# Mutating a minibinder against an ArnR1-like winged helix-turn-helix protein

The target was an ArnR1-like winged helix-turn-helix domain-containing protein from metagenomes.

Target sequence: MPLRDGAAIRRERLQMIVEIVRREPGIRVGKIRILMAMRTGLTKKRVSEYVKELLEGGLLLVDEVGHFKVV

Starting binder: MSRYERRLERARREKERLKAQLRATDDPVRRTIILKFIGQAAVMIEMLSDALAEGDSEDAKDVADDWLNEFFATVRRVLGQ

Modelled complex:
Amino acid sequence: MPLRDGAAIRRERLQMIVEIVRREPGIRVGKIRILMAMRTGLTKKRVSEYVKELLEGGLLLVDEVGHFKVV
Amino acid sequence: MSRYERRLERARREKERLKAQLRATDDPVRRTIILKFIGQAAVMIEMLSDALAEGDSEDAKDVADDWLNEFFATVRRVLGQ
Repeated sequence: MPLRDGAAIRRERLQMIVEIVRREPGIRVGKIRILMAMRTGLTKKRVSEYVKELLEGGLLLVDEVGHFKVV
Repeated sequence: MSRYERRLERARREKERLKAQLRATDDPVRRTIILKFIGQAAVMIEMLSDALAEGDSEDAKDVADDWLNEFFATVRRVLGQ
């Protein structure tokens, strides 16, 4: 089984979330977590940590009612 | 009510406090910051609400203890509360 370094895996996971949001503007965090878990097997906690990083880094926006969009 | 239901209720009240602060603030830089905090609060409230509805006590604990606590501490520090 091929090994990938952790930084490459992290970048891939972050990019997957951004693409999910790009394809469905207005998506909510609940659906983001479901789709990532289905596609990657990540826990809810790990997906939420990635979402937090994207919000804090300014790569995703979210409105006052919880609808996500890309920058 | 349960510990996490009380935390959800508190989180909703804190979000309403942020909305009140938004209405009281004319500085566009502070308004932008408050709007970002309101959006982040909405995400965390939804996650905690979902965890409670699903009976996922571990997810509820992670949201309430790890994310919400750190978030509201950050809000108080940045907004000077």

Every structure and every verdict on binding below came from computation, not from experiment.

## A60D

The binder's Ala60, in helix 3, had no steady contact with the target. Mutating it to aspartate was expected to hurt binding. Asp60 formed a hydrogen bond to the backbone of the target's Lys45, but neighboring Asp59 lost its salt bridge to the target's Arg33, which paired with the binder's Asp56 instead. Another negative charge may have unsettled this already acidic stretch.

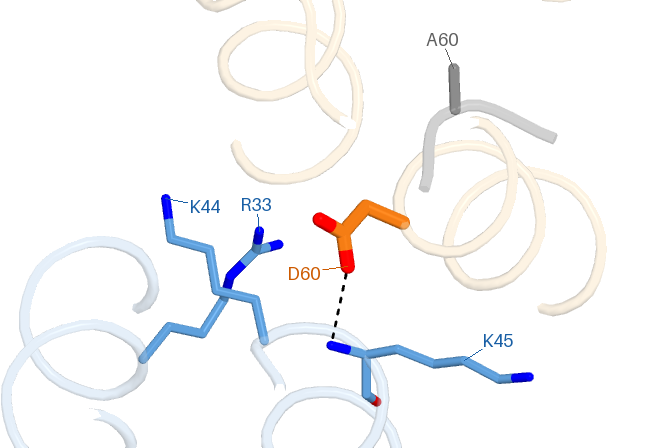
A60D near the target's Arg33, Lys44 and Lys45, with the old side chain in gray, the new one in orange and target residues in blue. Only one of the repeated predictions is pictured each time, with dashes for its possible hydrogen bonds; the text goes by what most predictions agree on, which may be fewer bonds.

## K15R, E46D and W67H

In the starting design, Lys15 in helix 1 hydrogen-bonded to the backbone of the target's Glu64. Glu46 in helix 2 formed a salt bridge with target Arg28 and touched Val29, while Trp67 in helix 3 lay against target Ser48 and Lys52. Together, the mutations were computed to be unfavorable. The binder shifted, with Arg15 keeping the hydrogen bond and Asp46 the salt bridge, but His67 reached only Lys52. The smaller ring was a possible cause, though it was not tested alone.

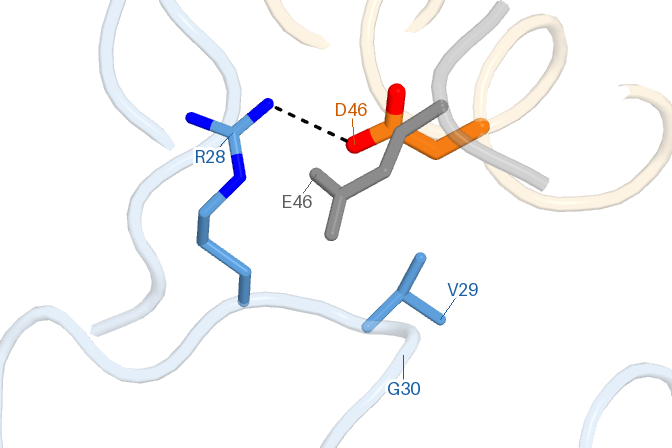
E46D beside the target's Arg28, Val29 and Gly30.

## E46Y

This variant replaced only Glu46, the acidic partner of the target's Arg28. The change was expected to hurt badly, and no reliable binding arrangement emerged. Tyrosine removed the charge and added a bulky ring, either of which could have disrupted the fit.

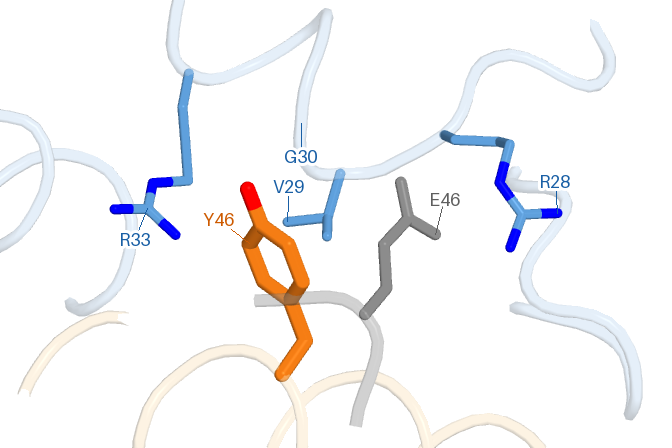
E46Y with the target's Arg28, Val29, Gly30 and Arg33.

## K15R, Q40H and V63T

Lys15 bonded to the target's Glu64 backbone, Gln40 in helix 2 rested on target Leu55, and Val63 in helix 3 had no steady partner. This combination was computed to be favorable, and the variant became the parent for subsequent mutations.

Arg15 and His40 kept their predecessors' contacts, and Thr63 met the target's Lys45. As the binder shifted, its Val43, Met44 and Met47 gained contacts with target Leu55, Lys52 and Ser48, respectively. The added packing may have outweighed the salt bridges lost by the binder's Asp56 and Asp59, but no single mutation could be credited.

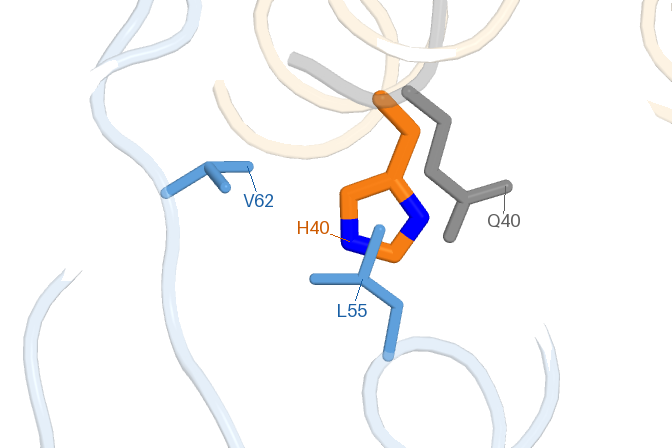
Q40H next to the target's Leu55 and Val62.

## A42Y, E46Y and D50Q

Along the new parent's helix 2, Ala42 touched target Val65, Glu46 engaged target Arg28, Val29 and the Gly30 backbone, and Asp50 grazed target Gly30 and Arg33. The variant was computed to be strongly unfavorable. Tyr42 hydrogen-bonded to Arg28 and Tyr46 lay across Val29, Gly30 and Arg33, but the salt bridge was gone, and the binder's Val43 and Met47 lost hold of Val29. Given its effect alone, E46Y was the leading suspect.

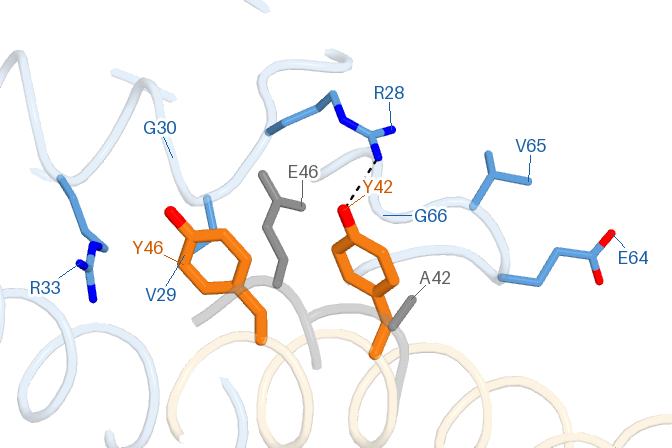
E46Y and A42Y among target residues including Arg28, Val29, Val65 and Gly66.

## E46D

Here Glu46, which contacted the target's Arg28, Val29 and Gly30, was shortened by one methylene group. This mutation was expected to help, and it was carried forward. Asp46 kept the salt bridge to Arg28 and the contact with Val29, while giving up the hydrogen bond to Gly30. A shorter, less flexible acid may have paid a smaller penalty for being held in place. With K15R and E46D both now in the parent, W67H looked the likeliest liability in their earlier combination, although the surrounding sequence differed.

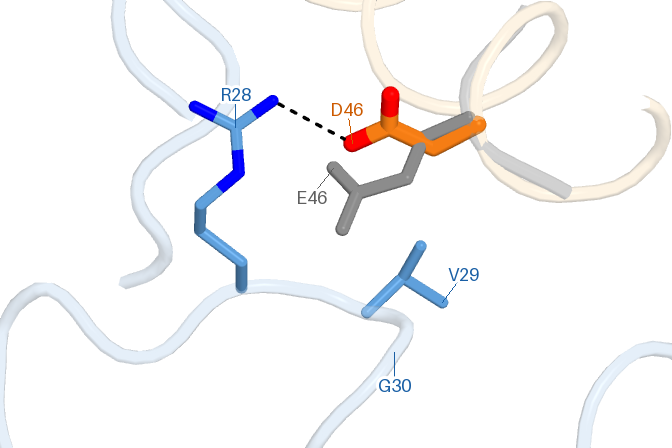
E46D facing the target's Arg28, Val29 and Gly30.

## M47N, D59E and A60W

Met47 in helix 2 nestled against the target's Val29, Ser48 and Val51, while Asp59 and Ala60 both met target Lys45, the former through a salt bridge. Changing all three was expected to make little difference, so the parent was retained. Asn47 traded its packing for a hydrogen bond to target Arg33, Glu59 kept the salt bridge, and Trp60 spread over target Arg33, Lys44, Lys45 and Ser48. Gains around the tryptophan may have offset the loss of methionine.

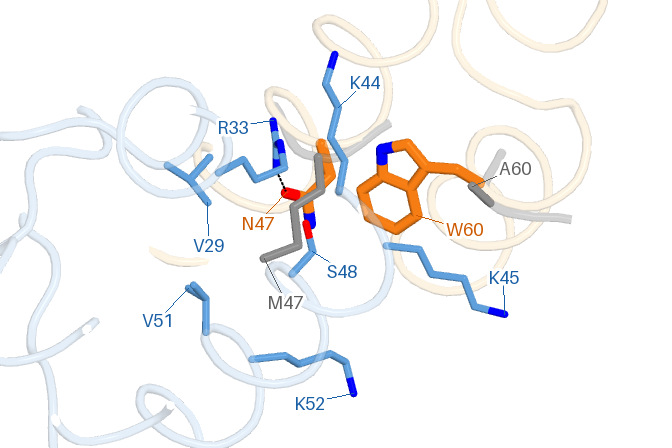
M47N and A60W with target residues including Val29, Arg33, Lys45 and Ser48.

## D46Y, D50Y and W67N

The parent's Asp46 paired with target Arg28, Asp50 made only glancing contacts, and Trp67 covered target Ser48, Glu49 and Lys52. These mutations were computed to be highly unfavorable, leaving the binder's placement uncertain. Removing both a salt bridge and a broad aromatic contact probably weakened the hold of two helices at once.

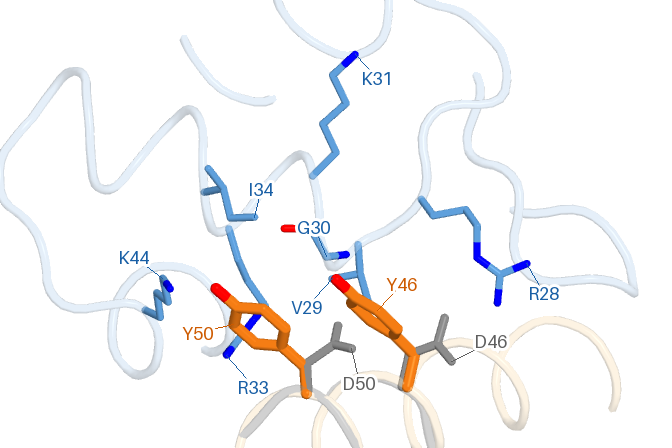
D46Y and D50Y overlaid on the parent's pose, near target residues including Arg28, Val29 and Arg33.

## H40P, D50K and A60V

His40 leaned on the target's Leu55, Asp50 sat near its Arg33, and Ala60 touched its Lys45. The set was expected to hurt severely, and no dependable complex was predicted. Proline could have distorted helix 2, and lysine could have been repelled by Arg33.

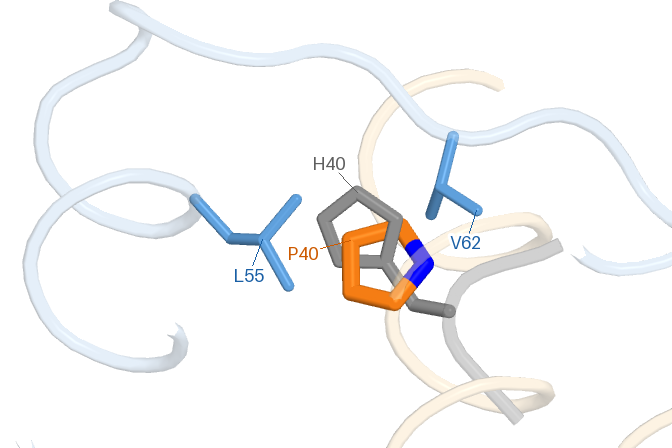
H40P beside the target's Leu55 and Val62.

## M47R

Arginine took the place of the binder's Met47, which lay against target Val29, Ser48 and Val51. On its own, this was computed to be very unfavorable. The binder had no well-defined position, plausibly because a positive charge suited neither the two nonpolar valines nor the target's nearby Arg33.

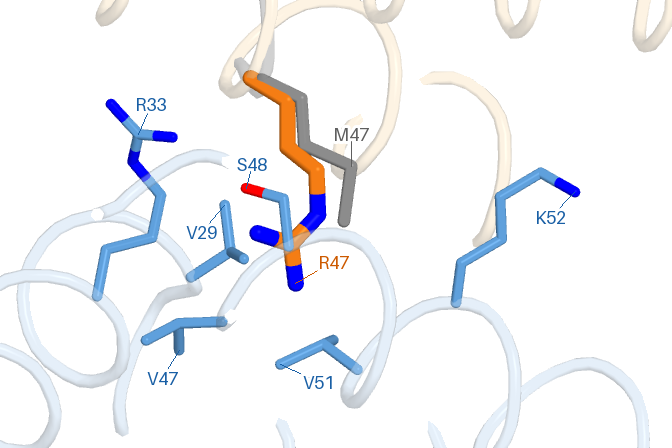
M47R overlaid on the parent's pose, among target residues including Val29, Arg33, Ser48 and Val51.

## H40R, D46P and A60L

Before mutation, His40 contacted target Leu55, Asp46 target Arg28 and Val29, and Ala60 target Lys45. Replacing them was expected to hurt greatly. There was no trustworthy structure to inspect, but Pro46 was a reasonable suspect, since it removed the acid and lacked the backbone amide hydrogen that a helix relies on.

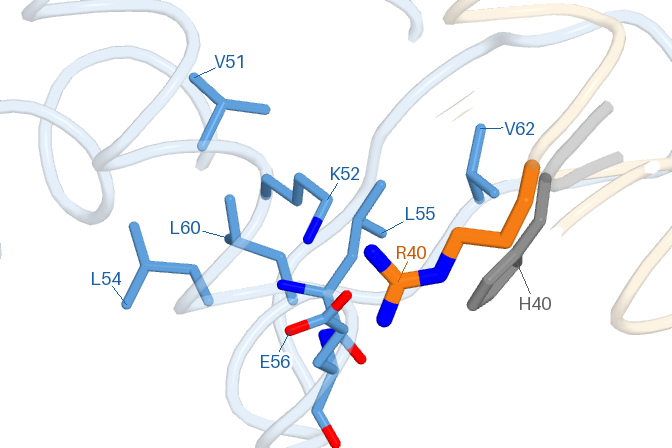
H40R overlaid on the parent's pose, near target residues including Lys52, Leu55 and Glu56.

## R15N, I38V and G39T

These binder positions all faced the target's Glu64: Arg15 bonded to its backbone, Ile38 rested against it, and Gly39 skimmed it and its neighbors. The result was computed to be strongly unfavorable, with no convincing binding mode. Asparagine may have been too short for the hydrogen bond, and branched threonine may have crowded the gap between helix 2 and the target.

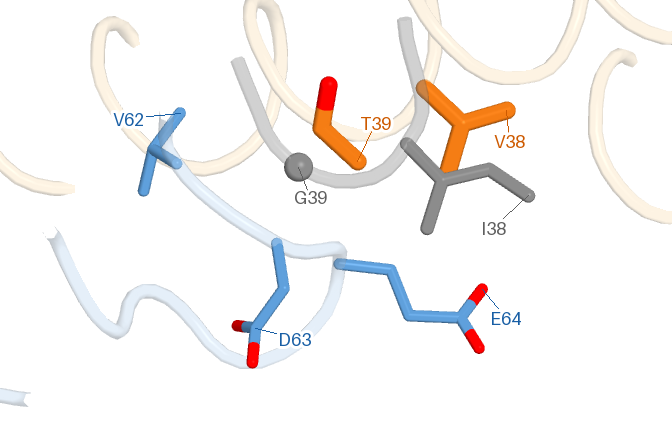
G39T and I38V opposite the target's Val62, Asp63 and Glu64.

## G39P, E54S and A60S

Gly39 lightly brushed the target, Glu54 in helix 2 formed salt bridges with target Arg33 and Lys44, and Ala60 met target Lys45. This trio was expected to hurt. Pro39 pressed against target Val62, Asp63 and Glu64, and Ser60 stayed on Lys45, but Ser54 hardly reached its partners and the binder's Val43 lost target Val29. Proline might have strained the helix or nudged it out of position.

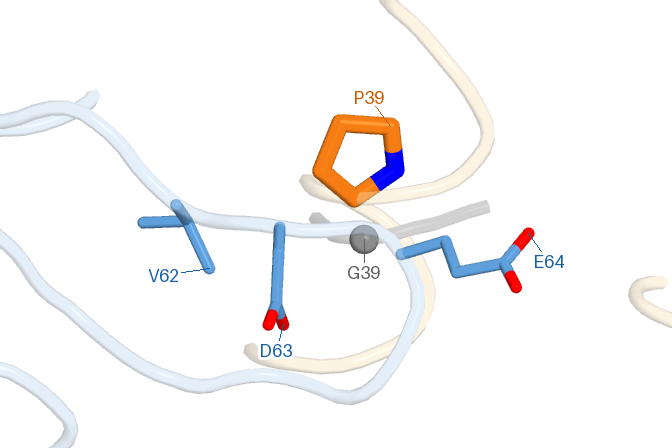
G39P alongside the target's Val62, Asp63 and Glu64.

## G39A, D46Q and A60V

In the parent, Gly39 lay close to target Val62 and Asp63, Asp46 paired with target Arg28, and Ala60 touched target Lys45. The three substitutions were computed to be unfavorable by a wide margin. Ala39 made firmer contact with Val62 and Asp63, Val60 only grazed Lys45, and Gln46 touched target Val29 without a salt bridge. The lost charge was a likely contributor, consistent with the other neutral replacements at position 46.

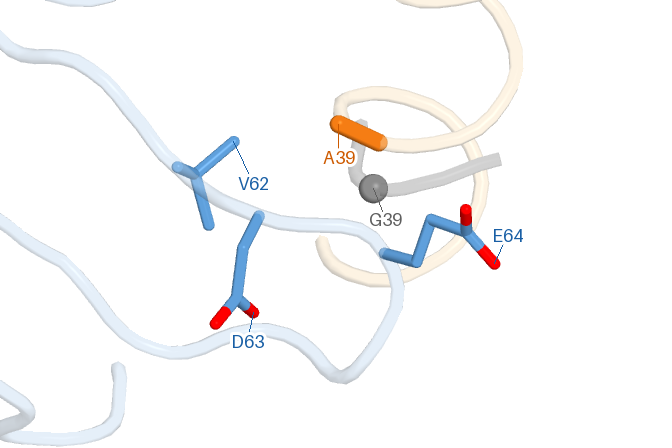
G39A near the target's Val62, Asp63 and Glu64.

## R15K, A42M and E54R

Arg15 held the target's Glu64 backbone, Ala42 skirted its Val65 and Gly66, and Glu54 bridged its Arg33 and Lys44. Mutating these was expected to hurt substantially, and the binder could not be placed with confidence. Lysine had already made the hydrogen bond in the starting design, so suspicion fell on the bulkier Met42 and on Arg54, which would have faced two positive residues.

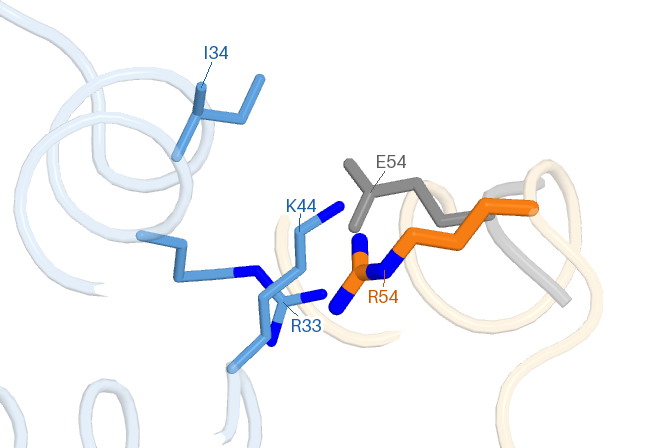
E54R overlaid on the parent's pose, beside the target's Arg33, Ile34 and Lys44.

## G39K, A42F and A60D

The binder's small Gly39 and Ala42 sat just against the target's loop around Gly66, and Ala60 contacted target Lys45. This variant was computed to be far less favorable than the parent and gave no reliable complex. Two large side chains may have pushed helix 2 away from the loop, and A60D had already been unfavorable in the starting design.

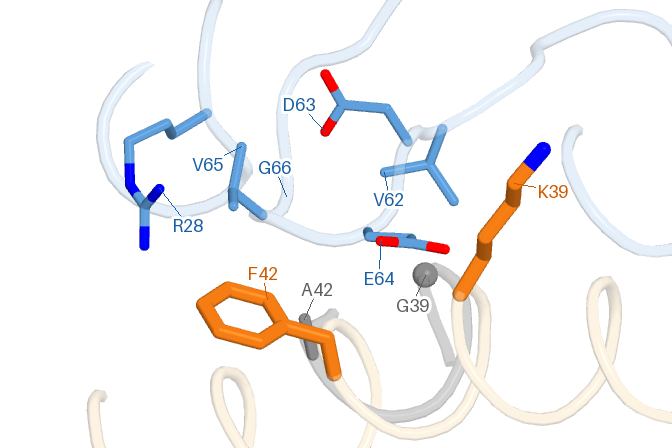
A42F and G39K with the target's Arg28 and its segment from Val62 to Gly66.

## R15Y, A42S and A60P

Arg15 bonded to the target's Glu64, Ala42 lay at the edge of the same loop, and Ala60 rested on target Lys45. Taken together, the changes were expected to hurt considerably. Tyr15 kept the backbone hydrogen bond and Ser42 added one to target Gly66, but Pro60 had no steady contact. The binder's Val43, Met44 and Met47 also parted from target Leu55, Lys52 and Val51, respectively. Proline may have bent helix 3 and disturbed this central packing.

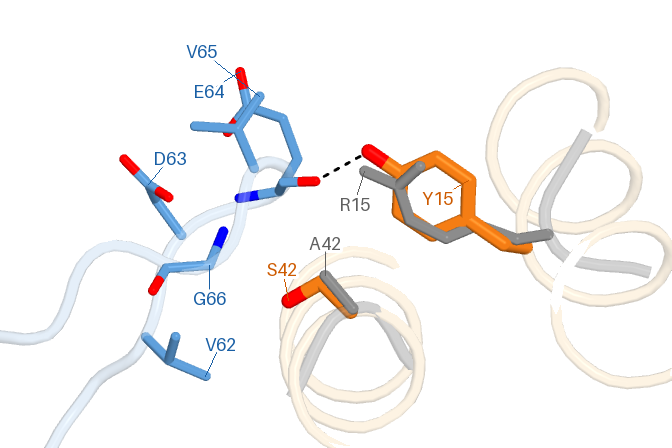
A42S and R15Y along the target's segment from Val62 to Gly66.

## E54Q

Glutamine preserved the size of the binder's Glu54 but removed the charge that paired with target Arg33 and Lys44. The mutation was computed to be roughly neutral and was not adopted. Gln54 hydrogen-bonded to Arg33 and still lay against Lys44, while the binder's Asp50 gained a hydrogen bond to the target's Gly30 backbone. Reach and polarity seemed to matter more here than negative charge.

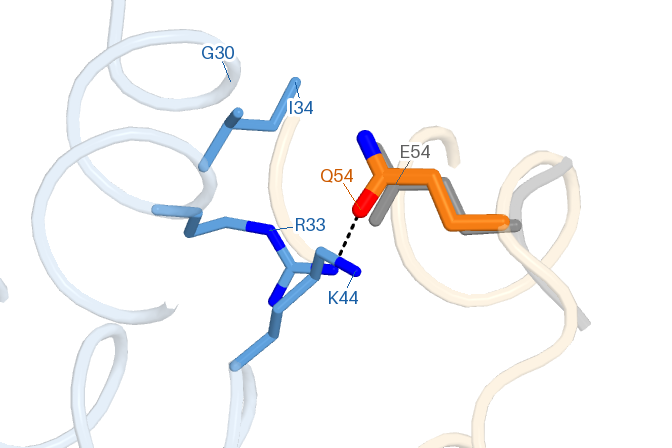
E54Q with the target's Gly30, Arg33, Ile34 and Lys44.

## The design with K15R, Q40H, E46D and V63T

The best design carried these four mutations. Its interface was confidently modelled, and it was predicted to bind better than the starting design.

Final binder: MSRYERRLERARRERERLKAQLRATDDPVRRTIILKFIGHAAVMIDMLSDALAEGDSEDAKDTADDWLNEFFATVRRVLGQ

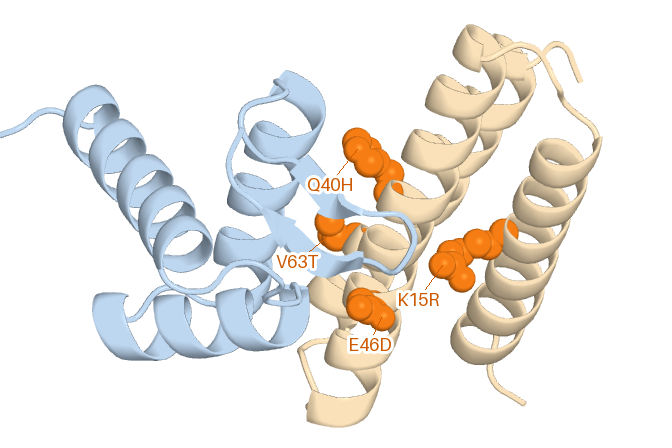
The whole final complex, with the target in pale blue, the binder in pale orange and the mutated side chains as orange spheres.

## What the predictions favored

The predictions favored a nonpolar center on the binder's helix 2, with Val43 against target Val29, Leu55, Val62 and Phe68, and Met47 against target Val29, Ser48 and Val51. His40 and Met44 extended this surface. From helix 3, the large ring of Trp67 covered target Ser48, Glu49 and Lys52, while Asp59, Ala60 and Thr63 surrounded target Lys45. The binder's Arg15 and Ile38 held the target's Glu64.

The clearest preference was for an acid at binder position 46, opposite target Arg28, with aspartate ahead of glutamate. At position 54, a long polar side chain, either glutamate or glutamine, appeared sufficient.

Single mutations argued against tyrosine at binder position 46, arginine at 47 and aspartate at 60. Less certainly, because the evidence came from combined mutations, the predictions also favored keeping Gly39, Ala42 and Trp67, avoiding positive charge at 50 and 54, and leaving proline out of the interface helices.